# Editing an antibody Fv against a bacterial DUF3791 domain

The binder covered a mostly helical surface on a bacterial DUF3791 domain-containing protein, spanning a short loop, its flanking helices and the C-terminal helix.

Target: MMANPILLQRKYARIIVLLATQLHISLAEALDCFMFSKTYEMMSEGIADLHCLSDDYLVEEILREQQNG

Starting Fv: VH: QVQLVQSGAEVKKPGSSVKVSCKASGGTLSNYVVGWVRQAPGQGLEWVGSVRPSIDFTNYARKFQGRVTITADKSSNIAYMELTSLRFEDTAVYYCARGTEGDTYDLSGSSYSGFDVWGQGTTVTVSS VL: QSALTQPPSASGSPGQSVTISCTGTYNKKERLYGFSWYQQHAGKVPKLMIFEVSKRPSGVPDRFSGSKSGNTASLTVSGLQAEDEADYYCSSSTNINIRTVFGGGTKLTVL

Backbone model:
């Protein structure tokens, strides 16, 4: 199912704010971390309907990518 | 007025481990970044790693990956750094530090919180 | 190898301004965010002077200022005083795994 472009952009914004808040980093750094993530790559390509998953779940996936492991 | 108080000096043999504690008083660690920074004699500051206790997120400098474990106990307000397989070059003062409280609503943003509260340091000496 | 390069020393006379540089050199993938500056007097713990490129913590005089141009952050100490003689370290966050990096330090001498 194709995501509504406006709702998807709002979802991206919420995820970026959550990353910045939880990691104690700027919105600019959080944006960069999000845009370089495998999670964002998969969401932007419509893979596995990731855009339908909760913001918290997607944030946790991105945090896992960022840890040294 | 937050203070970070670290455990006392340690003398260790090569190949052993050390665990340094860092207790906060007059404030909390729970909603902050807690970092560990070391300084060998006559040398500069070197980041070892950090923990974000609220989300149980840890990250380490590449050179320490596999030898360091950083944890925090939110209920006791104590952070720990354990360094294993000690070498002579691990001789240093080890500081714990708490990050600044950033403002996440500013679009120009805090991209690094900086460490504004420092423990007194724990001297770890590795000798045979 | 340090990812942030500082000059090993800097000097100035009382009342003058001194600027200490901090230049990041990384591969195309790794970016630097949130430059900070620390002052450390001999035998003392470090003190945060600047965070988020240009912000001062409470209690730090406004003669300490920070700026950034491209990959180079700068700490400027104006109205130089004898007590400003110390080691100064820059620090930054990398976007790869949210790692912290310190520069090698600059010994500031007040002549």

Structures and binding effects were all computed, not measured. Numbering runs sequentially along each chain, not by an antibody scheme. Binder residues are marked VH or VL, and unmarked residues are the target's. Each round was compared with the baseline, the best design up to then.

## Round 1: VH Y112→S

VH Y112, in CDR-H3, had no consistent contact with the target. Relative to the baseline, serine seemed to leave predicted complex formation unaffected. It only grazed H24, while VL R31 picked up F36 and VH S111 lost S26. The edit was not kept.

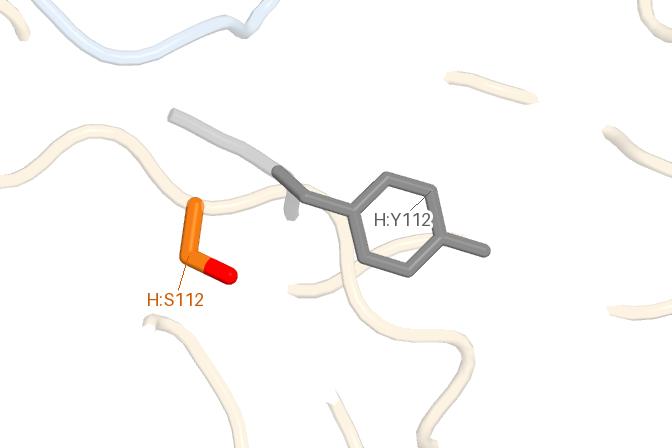
VH Y112→S, with the old side chain gray, the new one orange and no target residue (blue in other close-ups) near enough to draw. Throughout, dashed lines are the polar contacts of just the one model drawn; only those that persist from model to model count as bonds in the text.

## Round 2: VH T58→L

VH T58, in CDR-H2, hydrogen-bonded to Q67 through its backbone. With leucine, predicted affinity fell. No reliable pose emerged, and since leucine has the same backbone groups, that bond alone does not explain the loss.

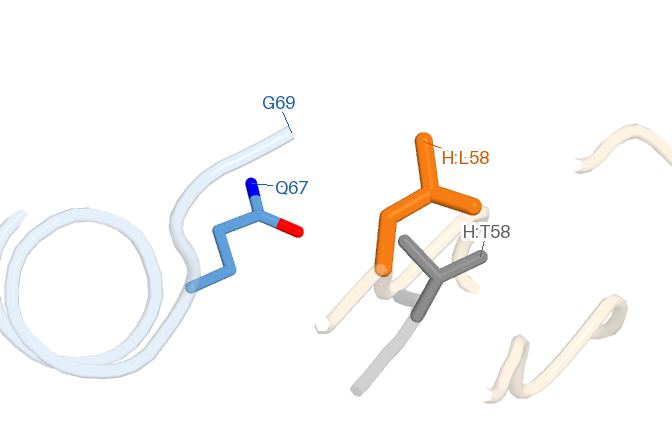
VH T58→L with target Q67 and G69.

## Round 3: VL N95→D

VL N95, in CDR-L3, rested against D32. Aspartate made the Fv bind far worse in the prediction. The complex could not be placed with confidence, plausibly because the new negative charge repelled D32 and nearby E29.

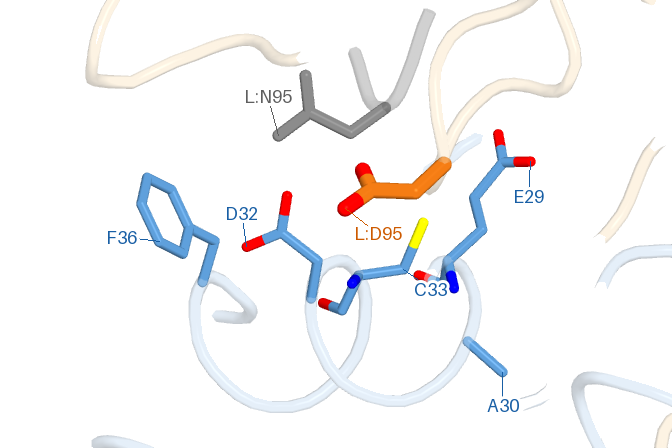
VL N95→D overlaid on the earlier pose, with target E29, D32 and F36.

## Round 4: VH S110→R

VH S110, in CDR-H3, brushed I25 and S26. Arginine loosened the modelled grip. It found no lasting partner, so it may have added bulk and charge where neither was useful.

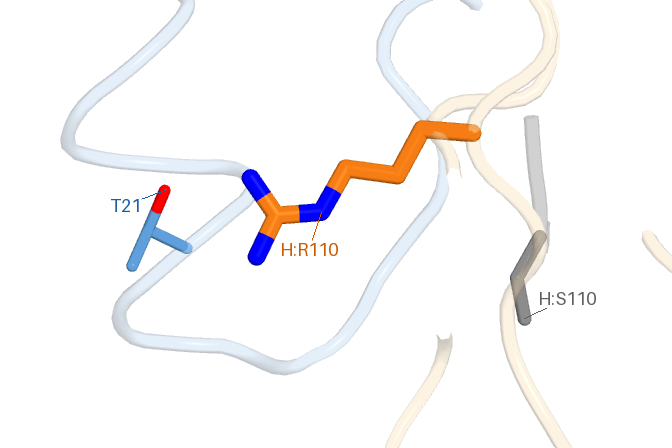
VH S110→R with target T21.

## Round 5: VH S111→N and VL Y33→F

VH S111 lay against S26. VL Y33, in CDR-L1, contacted A28, E29 and D32 and hydrogen-bonded to D32. The predicted outcome was a wash. Asparagine moved to H24, and phenylalanine kept all three neighbors without the hydrogen bond, suggesting the hydroxyl was dispensable. Neither edit was retained.

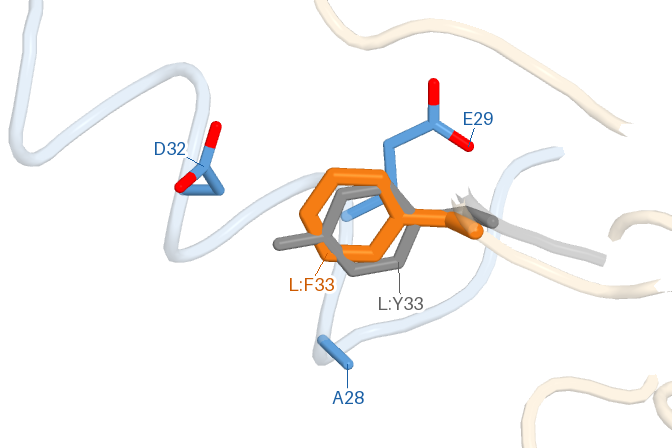
VL Y33→F with target A28, E29 and D32.

## Round 6: VL Y33→F and VL S93→R

VL Y33 sat on A28, E29 and D32, and VL S93, in CDR-L3, hydrogen-bonded to E29. This variant's predicted binding was superior, and it became the baseline.

Arginine formed a salt bridge with E29, and phenylalanine stayed against E29 and D32. VL R31 gained F36, while VL N95 lost D32 and VL I98 lost I25 and C33. A positive charge facing this acidic helix is a plausible cause, although neither edit was tested alone.

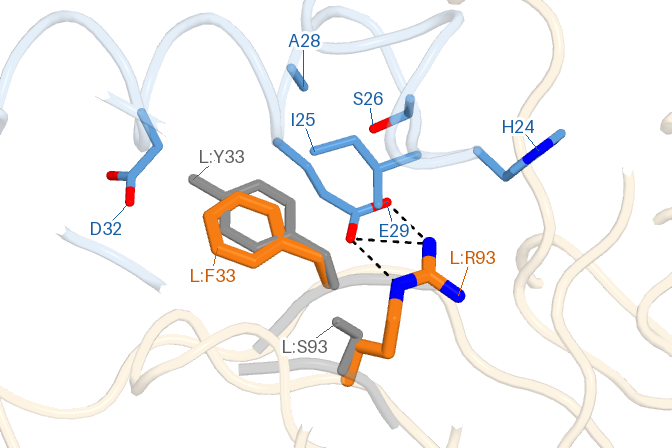
VL Y33→F and VL S93→R with target I25, A28, E29 and D32.

## Round 7: VH D106→L

VH D106, in CDR-H3, skimmed L27. Leucine seemed to make no difference to predicted binding and was dropped. It never settled on the target, so its hydrophobic surface probably went unused.

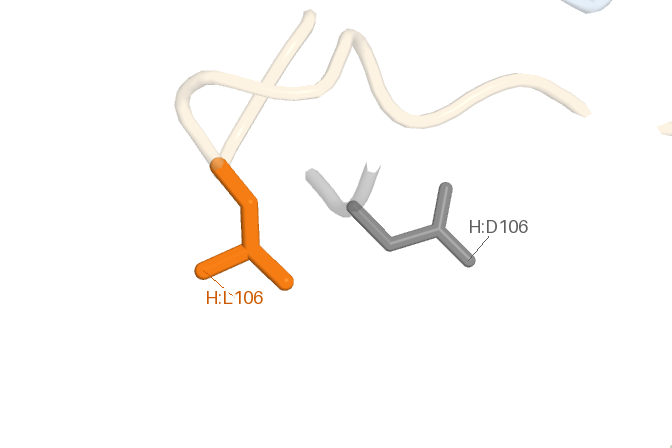
VH D106→L, with no target residue close enough to draw.

## Round 8: VL N97→S

VL N97, in CDR-L3, hydrogen-bonded to the backbone of Q66. With serine, expected affinity fell sharply. Serine bonded to Q66 through its own backbone instead, while VH T104 reached A20 and VL R99 bonded to the G69 backbone. The shorter side chain probably could not reproduce the amide's bond.

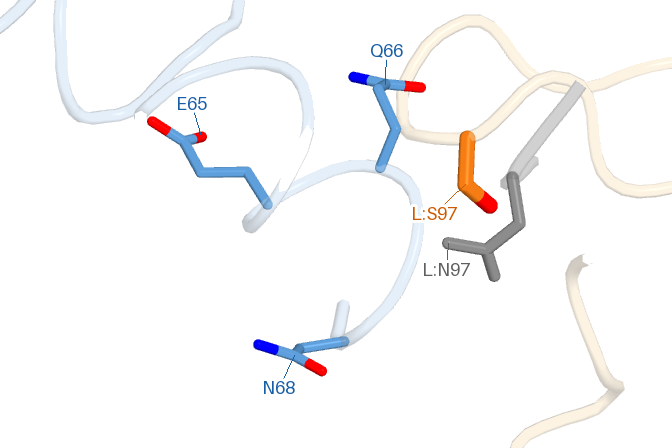
VL N97→S with target E65, Q66 and N68.

## Round 9: VL F33→V

VL F33 lay across E29 and D32. Valine was predicted to bind much worse, and gave no dependable pose. Both tyrosine and phenylalanine had been tolerated, so this spot probably needed a ring's reach and broad face.

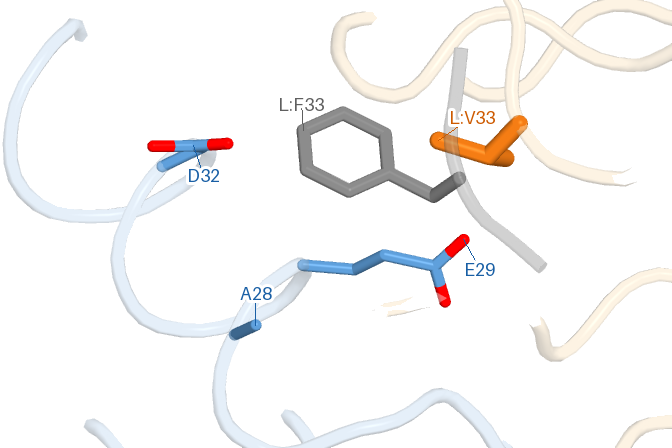
VL F33→V with target A28, E29 and D32.

## Round 10: VH Y112→I

VH Y112 now made glancing contact with H24. Isoleucine left the modelled grip as it was. It sat more fully against H24, apparently to little benefit, and was not kept.

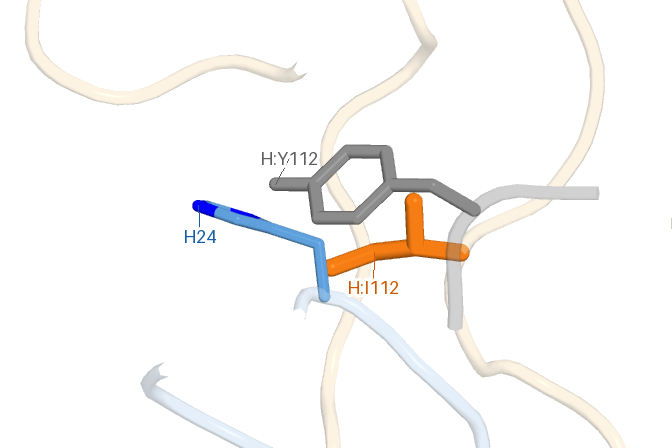
VH Y112→I with target H24.

## Round 11: VL R31→V

VL R31, in CDR-L1, formed a salt bridge with D32 and leaned on D32 and F36. The predicted outcome for valine was a large loss. The pose became uncertain, probably because a short, neutral side chain could neither pair with the acid nor reach the ring.

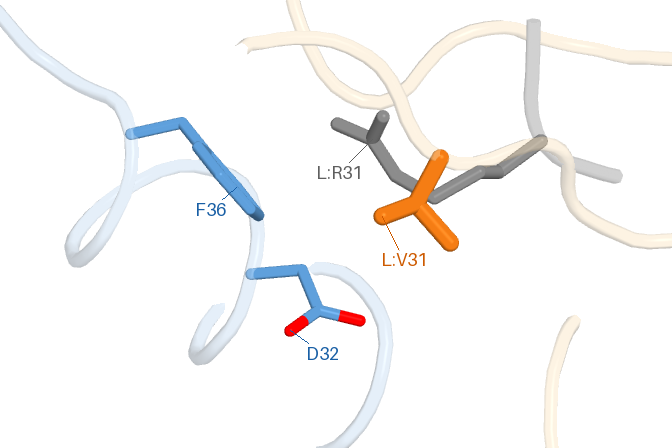
VL R31→V with target D32 and F36.

## Round 12: VH T58→Y and VL R93→Y

VH T58 had its backbone bond to Q67, and VL R93 its salt bridge to E29. The variant's computed binding was far inferior, with no trustworthy pose. Losing the charge pair and enlarging VH 58 could both have contributed.

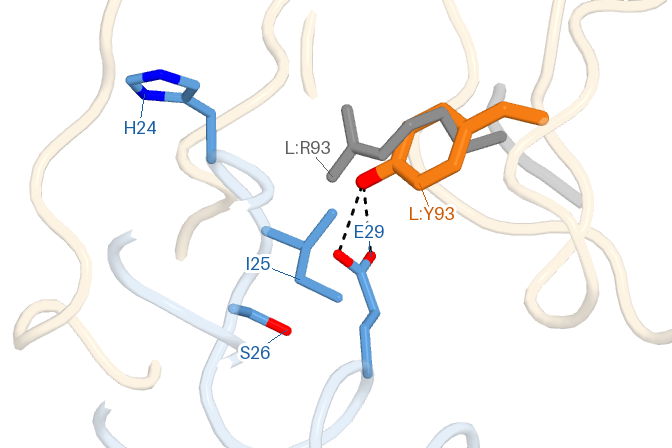
VL R93→Y with target H24, I25, S26 and E29.

## Round 13: VH F57→Y and VH S111→V

VH F57, in CDR-H2, nestled among L23, L63, Q66 and Q67, and VH S111 hydrogen-bonded to the S26 backbone. Together the edits seemed to disfavor the modelled complex.

Tyrosine kept the same neighbors, while valine traded the hydrogen bond for contact with H24 and I25. VH I55 lost L63, and VL N97 lost its Q66 bond. The missing hydrogen bonds may explain the drop, but neither edit can be singled out.

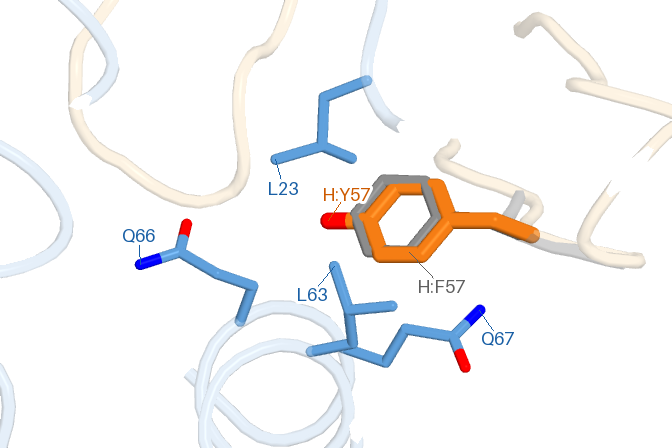
VH F57→Y with target L23, L63, Q66 and Q67.

## Round 14: VH F57→W

VH F57 again started among L23, L63, Q66 and Q67. With tryptophan, predicted affinity rose, and the edit joined the baseline.

The indole stayed against L23, Q66 and Q67 and hydrogen-bonded to the L63 backbone, while VL I98 regained I25. Tryptophan probably suited the site by combining a broad ring with a well-placed donor, something tyrosine's hydroxyl had not supplied.

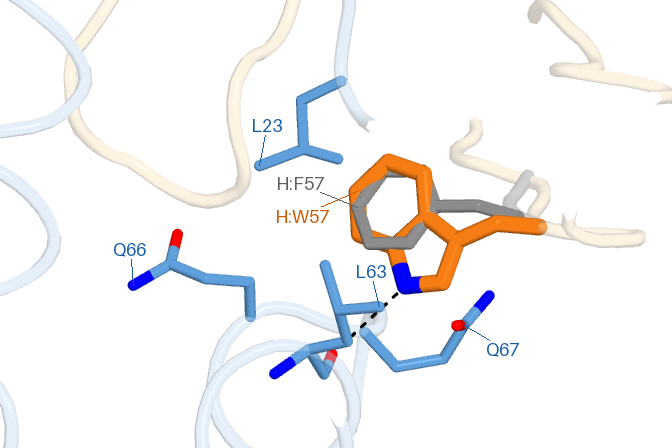
VH F57→W with target L23, L63, Q66 and Q67.

## Round 15: VH Y112→N and VL I98→L

In this baseline, VH Y112 lay against H24 and shared a backbone-to-backbone hydrogen bond with it. VL I98, in CDR-L3, touched L23 and I25. The edited Fv was predicted to bind no differently. Asparagine preserved both H24 interactions, and leucine kept only L23, suggesting the I25 contact mattered little. Neither was carried forward.

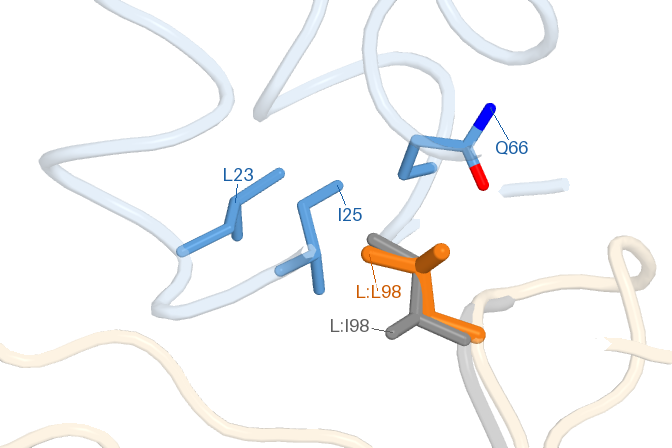
VL I98→L with target L23, I25 and Q66.

## Round 16: VL R31→H and VL N97→P

VL R31 paired with D32 and touched F36, while VL N97 bonded to the Q66 backbone and contacted N68. The predicted grip was greatly loosened.

The pose shifted. Histidine kept F36 but offered D32 only a hydrogen bond, and proline lay against Q66 and G69 without one. VH Y112 and VL I98 lost packing, and new contacts at L63, D32 and F36 evidently did not compensate. Both positions had already proved sensitive, so either edit could be responsible.

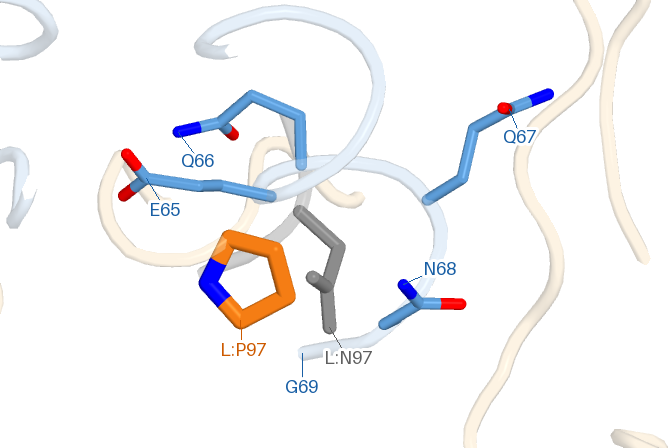
VL N97→P with target Q66, N68 and G69.

## Round 17: VH Y112→S

VH Y112 still had both its packing and its backbone bond at H24. The predicted outcome for serine was a gain, and it was kept.

The backbone bond survived without the packing, VH L107 reached L27, and VL I98 lost I25. The same edit had been neutral in round 1, so its value apparently depended on the intervening edits. A smaller residue may have let CDR-H3 settle differently, though the contacts do not establish that.

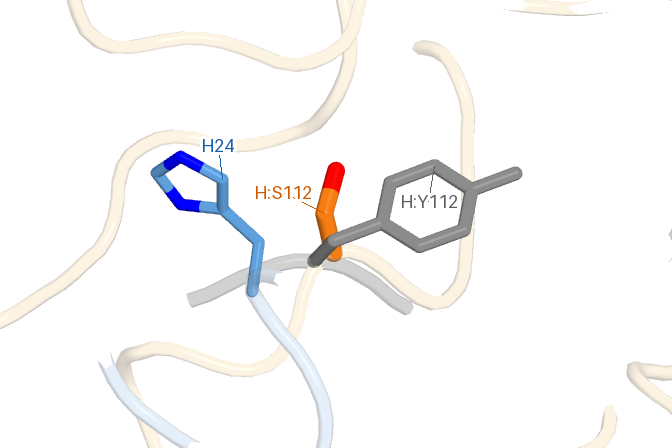
VH Y112→S with target H24.

## The resulting design

The best design carried VH F57→W, VH Y112→S, VL Y33→F and VL S93→R. It was predicted to bind far better than the start, with a confidently modelled interface.

Final Fv: VH: QVQLVQSGAEVKKPGSSVKVSCKASGGTLSNYVVGWVRQAPGQGLEWVGSVRPSIDWTNYARKFQGRVTITADKSSNIAYMELTSLRFEDTAVYYCARGTEGDTYDLSGSSSSGFDVWGQGTTVTVSS VL: QSALTQPPSASGSPGQSVTISCTGTYNKKERLFGFSWYQQHAGKVPKLMIFEVSKRPSGVPDRFSGSKSGNTASLTVSGLQAEDEADYYCSSRTNINIRTVFGGGTKLTVL

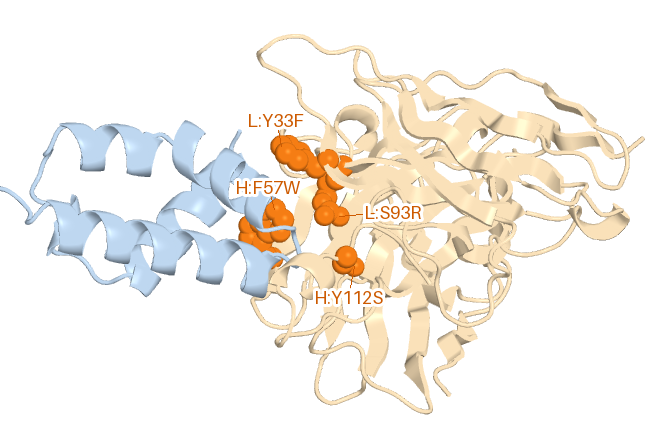
The final complex, with the target pale blue, the binder pale orange and the changed side chains as orange spheres.

## What this target wants

Along the acidic helix, the predictions favored arginine at VL 31 for D32 and F36, arginine at VL 93 for E29, and an aromatic ring at VL 33. VL E52 remained near the like-charged E29, but was never edited.

Where L23 meets the C-terminal helix, they favored tryptophan at VH 57, asparagine at VL 97 for the Q66 backbone, and threonine at VH 58, whose backbone and side chain both bonded to Q67 in the final model. VH R52, VH I55 and an aliphatic residue at VL 98 also covered Q22 or L23. At H24, the VH 112 backbone bond accommodated several side chains, with serine preferred in the final background.

The predictions argued against an acid at VL 95, arginine at VH 110, larger residues at VH 58, and shortening the side chains at VL 31, VL 33 or VL 97.